# Designing an antibody Fv against a PCP reductase family protein

Target, a PCP reductase family protein from Omnitrophica bacterium: MTDSPKVNADFPWDSDAAAKFQEMLRRMPVFARPMAERPVARKAEQLAVAGGQSAVSVRYLIDAFFEVTPFGFHGPMMTDMEAVGLDYRSFGHPRDYTRG

Starting Fv (heavy H: and light L:, each numbered sequentially; unprefixed residues are the target's): VH: QVQLVQSGAEVKKPGSSVKVSCKASGGNFRLQLFSWVRQAPGQGLEWMGGIIIILDITNYAQKFQGRVTITADESTSTAYMELSSLRSEDTAVYYCARLKFVGGFTLIFAVWGQGTMVTVSS VL: QSVLTQPPSVSGAPGQRVTISCTGGNSNIGADNPVHWYQQLPGAAPKLLIYGNSKRASGVPDRFSGSQSGTSASLAITGLQADDEADYYCQSDPTDPDDDFFGGGTQLTVL

Modelled complex:
């Protein structure tokens, strides 16, 4: 007998985190959305739970994007984050880590 | 410097399948996104579907869902499109294209193959 | 639902200026969804011409230009030449799963 997955389908999101996630998804063509829509949402909820939080905040959304997105796509991701106002630098993600 | 070379023209009977190849040279194949676009004689461009190779994610236009299969073989740097249950209206030139993100996640069709003519006739 | 709409054909004489329009729905063209343009010469594969509304692809002469305003984009060709006779496609990123990437195409005839 298998239990339901640990990810809670009803896990709450802060309204600004949810709105920013939808803005990110709208900027993605339908073709590319599967790389983010479920994987990022699932990871963000996992990170929030692991951090003892009662909802997904902008921090966990940002961290989830960085964890889920293949490194080669981080440039496009960060450009869209800047466009939608996800301040990833304030949460410890420098843009210039590839200029070394 | 990326080039896409497609397999040669095909003549097929209704009800059969066709598999078109698209060999990529240059660049890192795993980080590439490929799409297939067809063009019937005298008609416009029609997107069929695509693949994000590193994530093994395929996505198909609703019109072709259930008839098209897009795959990639990393060992040969080759993408494939197979279209089944062919009909006369599937007669078209089939292009592969390498998609590229420009700016954010905005996509362009940066490089195109030479096209593969598929003729479906009895 | 909404698709990119292009005129089926346009024409102009050598040396003239022509424009080709691309009109989308509210979410299909805008600052957050730029328009790209492709040239398809007779018998050839499409080739990227303009991306990001207005940036020219490598090797594209400056008599080709693009612009975007509201839910419309425009490709302008000045100093029209016989070699410009081709089909032109606009493209954006579909935001609805039923929408195509490409407009219906515009056949440019040089008289």
């Amino acid at each position: 007998m298998t239990d339901s997955p640990k990810v809670n389908a009803d896990f709450p999101w802060d309204s600004d985190a949810a709105a920013k996630f939808q803005e990110m998804l709208r900027r993605m063509p339908v073709f590319a959305r599967p790389m983010a829509e479920r994987p990022v949402a699932r990871k963000a909820e996992q990170l929030a739970v692991a951090g003892g939080q009662s909802a997904v905040s902008v921090r966990y959304l940002i961290d989830a994007f960085f964890e889920v997105t293949p490194f080669g796509f981080h440039g496009p991701m960060m450009t869209d984050m800047e466009a939608v106002g996800l301040d990833y630098r304030s949460f410890g993600h420098p843009r210039d880590y590839t200029r070394g | 410097q990326v080039q896409l070379v497609q397999s040669g023209a095909e003549v097929k009977k209704p009800g059969s399948s066709v598999k078109v190849s698209c060999k990529a040279s240059g660049g890192n194949f795993r980080l590439q996104l490929f799409s297939w676009v067809r063009q019937a004689p005298g008609q416009g461009l029609e997107w069929m579907g695509g693949i994000i190779i590193i994530l093994d994610i395929t996505n198909y236009a609703q019109k072709f869902q259930g008839r098209v299969t897009i795959t990639a073989d990393e060992s040969t740097s080759t993408a494939y499109m197979e279209l089944s249950s062919l009909r006369s209206e599937d007669t078209a030139v089939y292009y592969c294209a390498r998609l590229k993100f420009v700016g954010g996640f905005t996509l362009i069709f940066a490089v195109w193959g030479q096209g593969t003519m598929v003729t479906v006739s009895s | 639902q909404s698709v990119l709409t292009q005129p089926p054909s346009v024409s102009g004489a050598p040396g003239q200026r022509v424009t080709i329009s691309c009109t989308g729905g509210n979410s299909n063209i805008g600052a957050d969804n730029p328009v790209h343009w492709y040239q398809q010469l007779p018998g050839a594969a499409p080739k990227l011409l303009i991306y990001g509304n207005s940036k020219r692809a490598s090797g594209v002469p400056d008599r080709f230009s693009g612009s975007q305003s509201g839910t419309s984009a425009s490709l302008a060709i000045t100093g029209l030449q016989a070699d410009d006779e081709a089909d032109y496609y606009c493209q954006s990123d579909p935001t609805d799963p039923d929408d195509d990437f490409f407009g219906g195409g515009t056949q440019l005839t040089v008289l």

All structures and effects on binding below were computed, not measured.

## Trial 1: H:Leu99Phe/L:Pro94Leu

H:Leu99 in CDR-H3 lay against the target's Phe31, and L:Pro94 in CDR-L3 shared a backbone hydrogen bond with Val30. With both swaps in place, the binder was predicted to fall far short of the starting design. No reliable pose emerged. The larger ring may have crowded Phe31, or losing proline may have loosened CDR-L3.

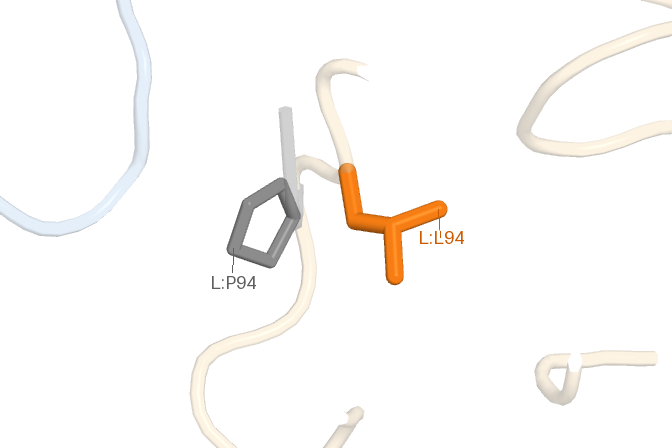
L:Pro94Leu, with no target residue near enough to draw; close-ups show old side chains in gray, new ones in orange and target residues in blue. In every panel, a dashed line is a polar contact in that particular model; the text goes by what most predictions agree on, which may be fewer bonds.

## Trial 2: H:Gly104Phe/L:Asp32Gln

H:Gly104 in CDR-H3 grazed Pro76, Thr79 and Asp80, while L:Asp32 in CDR-L1 formed a salt bridge with Arg27. The predicted effect on binding was strongly unfavorable. The complex could not be modelled with confidence. Glutamine lacks the charge for a salt bridge, and phenylalanine may not fit where glycine did.

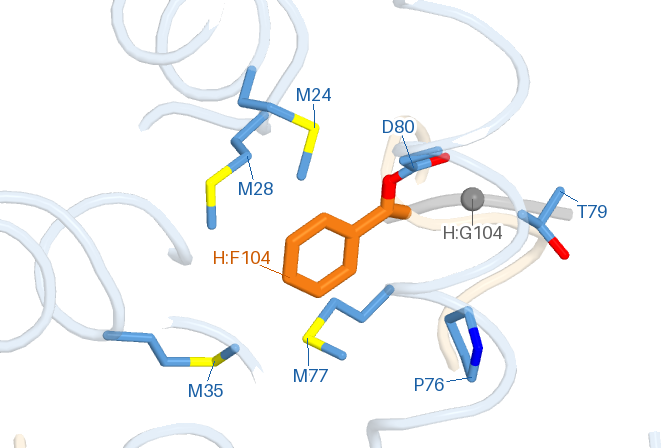
H:Gly104Phe with target residues including Pro76, Thr79 and Asp80.

## Trial 3: H:Leu55Ser/H:Phe101Trp

H:Leu55 in CDR-H2 touched Met35 and Pro70, and H:Phe101 in CDR-H3 touched Met35, Phe73 and Pro76. Prediction placed this pair below the best design so far, still the starting Fv.

Serine made no lasting contact. Tryptophan left Met35, kept Phe73 and Pro76, reached Thr69 and Met77, and hydrogen-bonded to Asp80. Nearby, H:Phe105 traded Met35 and Pro76 for Met24. The new contacts apparently did not repay the lost hydrophobic packing.

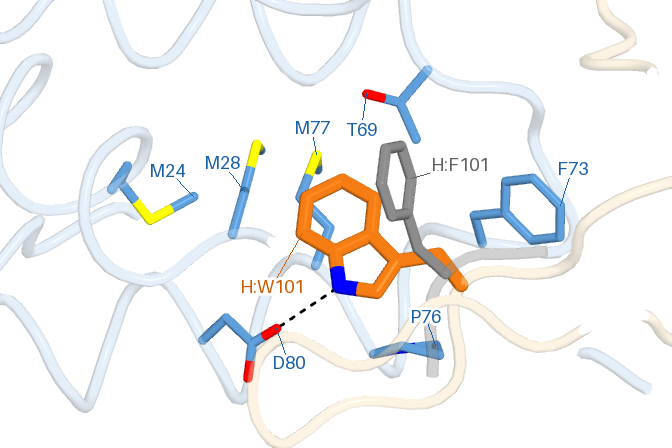
H:Phe101Trp with target residues including Phe73, Pro76 and Asp80, the old binder laid onto the new pose.

## Trial 4: H:Leu33Arg/L:Pro97Arg

H:Leu33 in CDR-H1 met Phe31 and Phe73, and L:Pro97 in CDR-L3 rested on Val30. With two arginines in place, the modelled binder badly underperformed the best design so far. Its placement was uncertain, plausibly because long, charged side chains suit these nonpolar partners poorly.

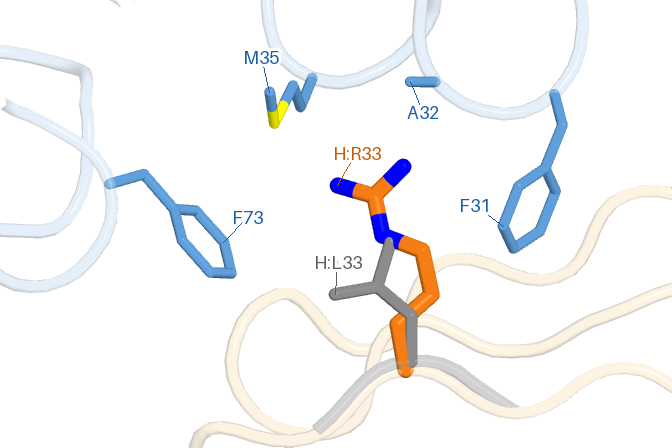
H:Leu33Arg with Phe31, Ala32, Met35 and Phe73, the variant laid onto the earlier design's pose.

## Trial 5: H:Leu55Gly/H:Gly104Phe

H:Leu55 covered Met35 and Pro70, and H:Gly104 skimmed Pro76, Thr79 and Asp80. The computed effect was highly unfavorable, and no trustworthy pose was found. Sharing H:Gly104Phe with trial 2 made bulk there suspect, although removing the leucine could also have been costly.

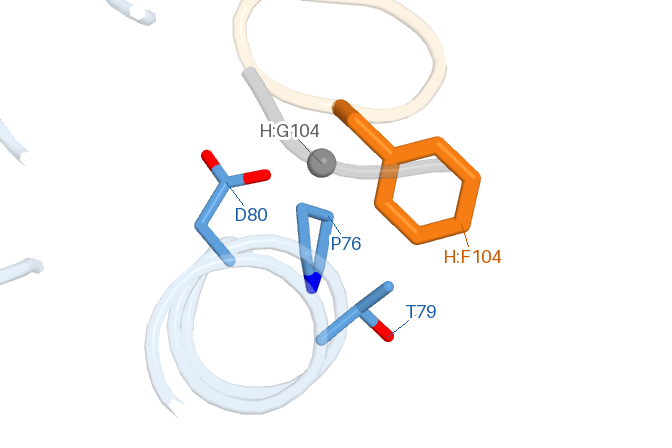
H:Gly104Phe with Pro76, Thr79 and Asp80.

## Trial 6: H:Leu31Glu/H:Ile57Val

H:Leu31 in CDR-H1 brushed Gly72 and Phe73, while H:Ile57 in CDR-H2 contacted Pro34 and Met35. The pair was predicted to be about level with the best design so far, and was not kept. Glutamate just reached Phe73, and valine only grazed Pro34. Both sites seemed tolerant, unless opposing effects cancelled.

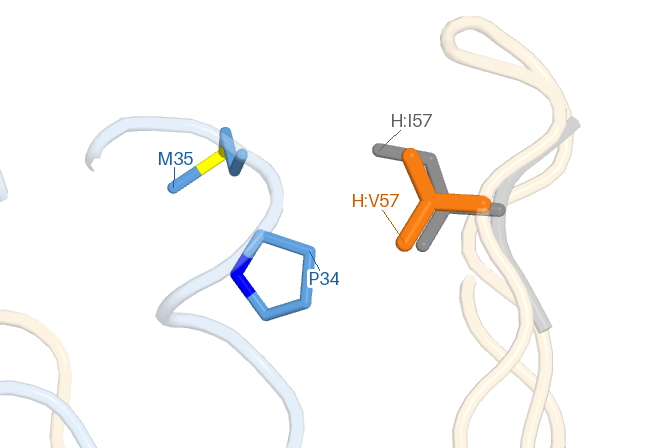
H:Ile57Val with Pro34 and Met35.

## Trial 7: H:Gln32Leu

H:Gln32 in CDR-H1 had no persistent target contact. With leucine in place, the binder roughly matched the best design so far in prediction. Leucine made no steady contact either, so its hydrophobicity probably had nothing to act on. Glutamine stayed.

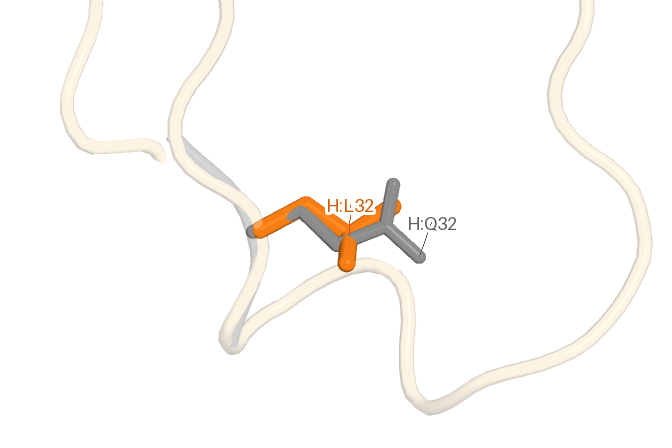
H:Gln32Leu, with no target residue near enough to draw.

## Trial 8: H:Phe101Leu

H:Phe101 sat against Met35, Phe73 and Pro76. The predicted effect of leucine was strongly unfavorable, leaving no dependable pose. This lone swap suggested that hydrophobicity was not enough: a broad, flat ring may be needed to span these residues.

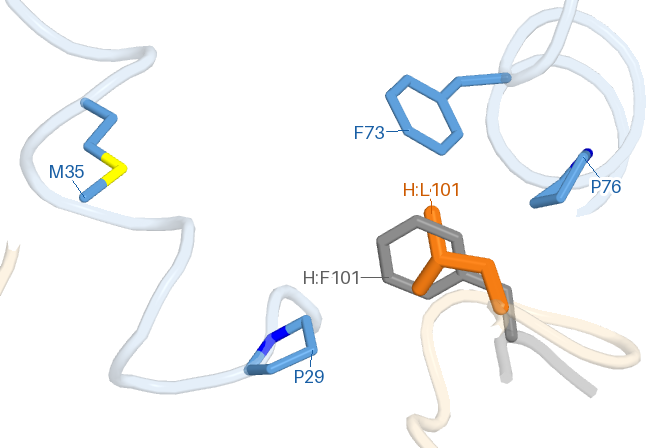
H:Phe101Leu with Pro29, Met35, Phe73 and Pro76.

## Trial 9: H:Gly50Leu/H:Asn59Lys

In CDR-H2, H:Gly50 lightly touched Phe31 and H:Asn59 packed against it. Prediction put the pair far below the best design so far.

Both new side chains contacted Phe31, but framework H:Trp47 and CDR-H2's H:Ile52 lost it, and H:Ile57 lost Pro34. The added bulk probably displaced Phe31 from its pocket.

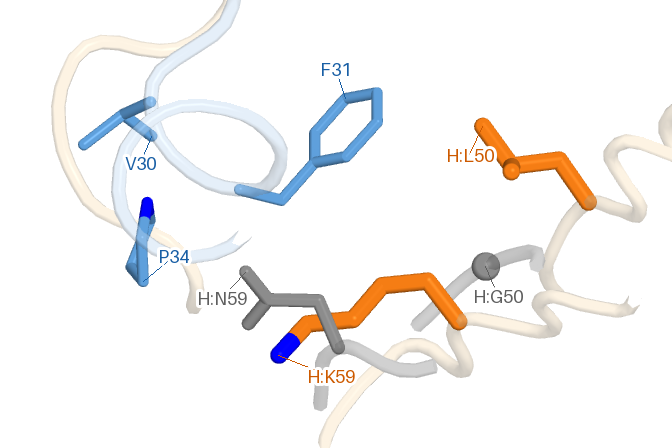
H:Gly50Leu/H:Asn59Lys with Val30, Phe31 and Pro34.

## Trial 10: H:Ile57Phe

H:Ile57 lay against Pro34 and Met35. With phenylalanine in place, the binder was predicted to perform much like the best design so far. The ring kept Pro34 and exchanged Met35 for Phe31, apparently an even trade of nonpolar contacts. Isoleucine was retained.

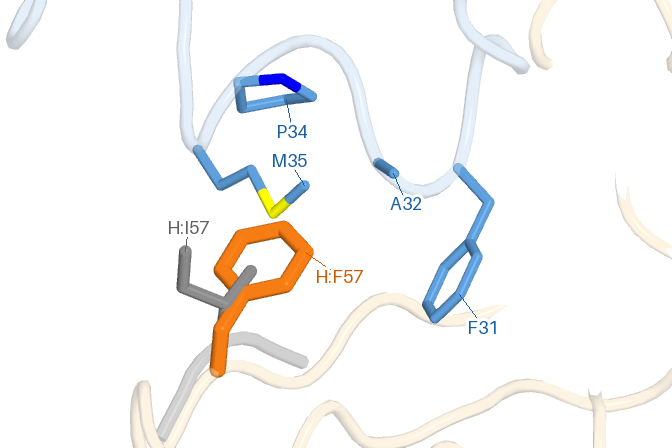
H:Ile57Phe with Phe31, Ala32, Pro34 and Met35.

## Trial 11: H:Leu31Glu/L:Asp99Leu

H:Leu31 grazed Gly72 and Phe73, and L:Asp99 in CDR-L3 had no steady target partner. The computed effect was favorable, and this became the best design so far.

Glutamate only brushed Phe73 and the new leucine found no lasting partner, so contacts did not explain the gain. H:Leu31Glu had also appeared in trial 6, but neither swap was tested alone.

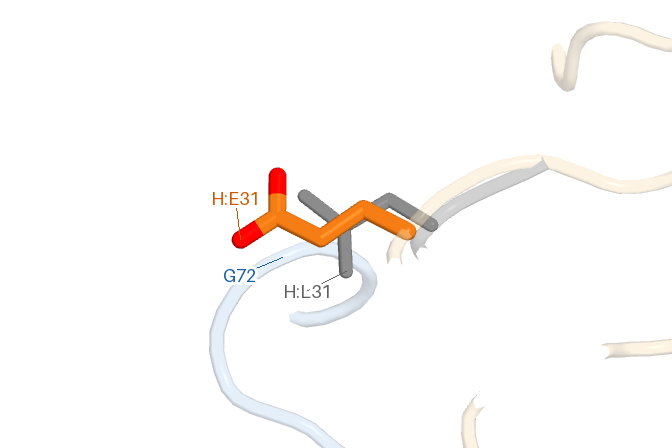
H:Leu31Glu with Gly72.

## Trial 12: H:Ile57His

H:Ile57 still contacted Pro34 and Met35. Histidine was predicted to fall below the best design so far. It held only Pro34, and H:Asn59 lost a hydrogen bond to the Phe31 backbone. Since valine and phenylalanine had also given up Met35 without evident cost, histidine's polarity was a likelier cause.

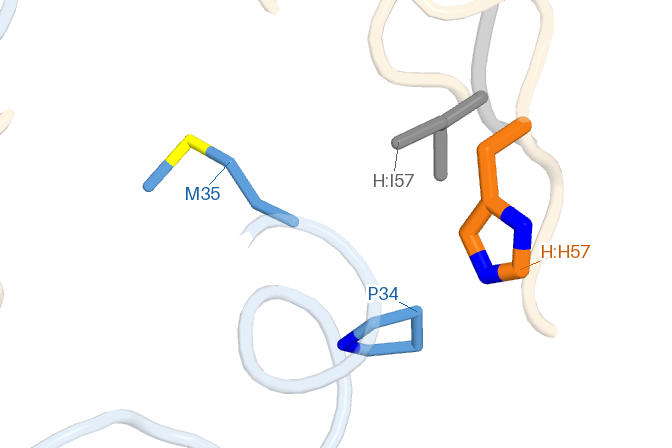
H:Ile57His with Pro34 and Met35.

## Trial 13: H:Gly50Leu/H:Gly104Ser

H:Gly50 just reached Phe31, and H:Gly104 skimmed Pro76, Thr79 and Asp80. With both replaced, the modelled binder greatly underperformed the best design so far and had no reliable pose. Either site may lack room for a side chain, or need glycine's backbone freedom, but neither was changed alone.

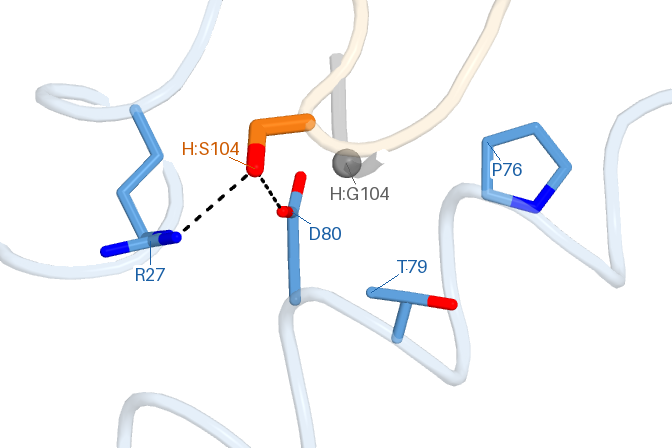
H:Gly104Ser with Arg27, Pro76, Thr79 and Asp80.

## Trial 14: H:Thr106Arg

H:Thr106 in CDR-H3 made no steady target contact. The predicted effect of arginine was favorable, and the swap was carried forward.

The longer side chain packed against the target's Arg27 and hydrogen-bonded to its backbone. These contacts apparently outweighed the repulsion between two nearby positive charges.

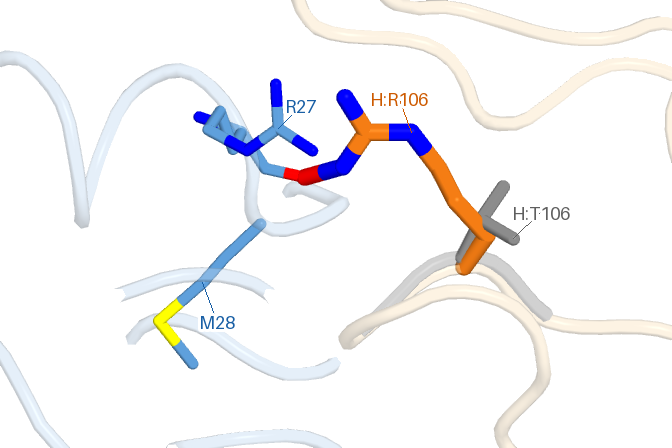
H:Thr106Arg with Arg27 and Met28.

## Trial 15: H:Gly103Asn/L:Asp93Asn

H:Gly103 in CDR-H3 brushed Arg27, Thr79 and Asp80, while L:Asp93 in CDR-L3 rested on Pro29. Prediction placed the pair above the best design so far, and both were kept.

H:Asn103 grazed Thr79 and Asp80, L:Asn93 retained Pro29, and H:Arg106 gained a salt bridge with Asp80. That bridge may explain the improvement, though neither swap could be credited individually.

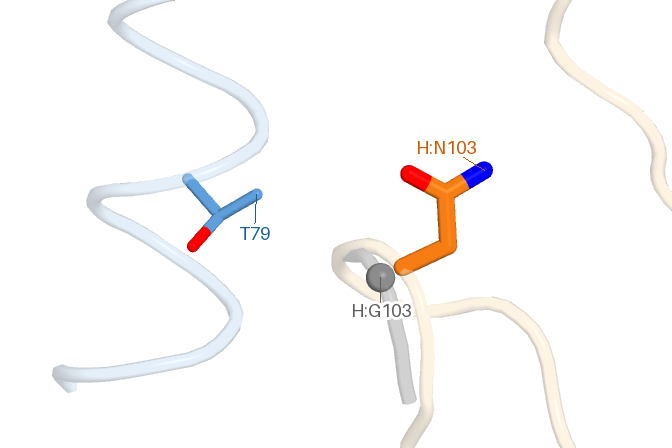
H:Gly103Asn with Thr79.

## Trial 16: H:Leu99Ser

H:Leu99 packed against Phe31. With serine in place, the binder was predicted to trail the best design so far by a wide margin. Serine lost the contact and, although H:Leu33 picked up Phe31, probably left a poorly filled, more polar pocket.

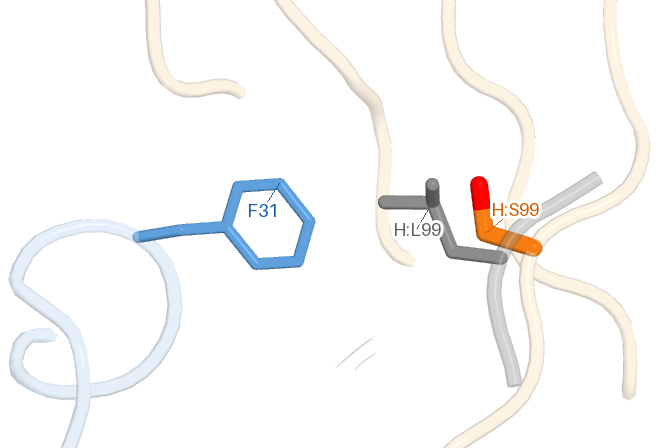
H:Leu99Ser with Phe31.

## The final design

The overall best came from trial 15 and carried H:Leu31Glu/H:Gly103Asn/H:Thr106Arg/L:Asp93Asn/L:Asp99Leu. It was predicted to be far better than the start, with a confidently modelled interface.

Final Fv: VH: QVQLVQSGAEVKKPGSSVKVSCKASGGNFREQLFSWVRQAPGQGLEWMGGIIIILDITNYAQKFQGRVTITADESTSTAYMELSSLRSEDTAVYYCARLKFVNGFRLIFAVWGQGTMVTVSS VL: QSVLTQPPSVSGAPGQRVTISCTGGNSNIGADNPVHWYQQLPGAAPKLLIYGNSKRASGVPDRFSGSQSGTSASLAITGLQADDEADYYCQSNPTDPDLDFFGGGTQLTVL

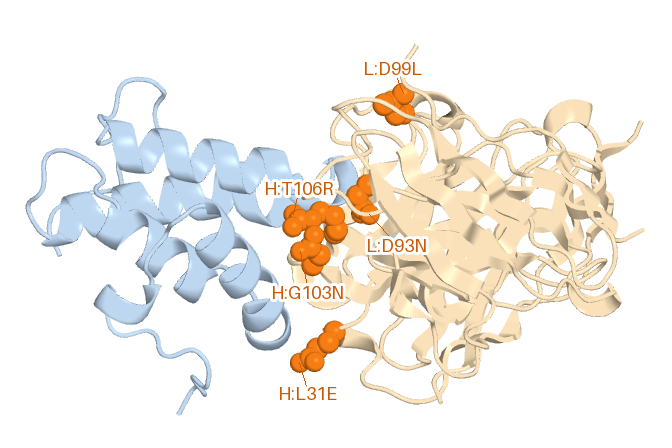
The final complex, with the target pale blue, the binder pale orange and side chains differing from the start as orange spheres.

## What this target wants

The predictions favored a close-fitting, largely hydrophobic pocket for Phe31, formed by H:Trp47, H:Ile52, H:Asn59, H:Leu99 and H:Leu107. They also favored an aromatic H:Phe101 against Phe73 and Pro76. H:Leu33, H:Ile54, H:Leu55 and H:Phe105 extended the nonpolar surface over Phe73, Pro70, Met35 and Met77, while H:57 tolerated nonpolar side chains of several sizes.

Among polar contacts, the predictions favored H:Arg106 reaching the Arg27 backbone and Asp80, alongside the retained salt bridge from L:Asp32 to Arg27.

Single swaps argued against serine at H:99, leucine at H:101 and histidine at H:57. Paired swaps suggested, less firmly, avoiding replacement of H:Gly50 or H:Gly104, trimming of H:Leu55, loss of L:Pro94, and arginine against the nonpolar patch.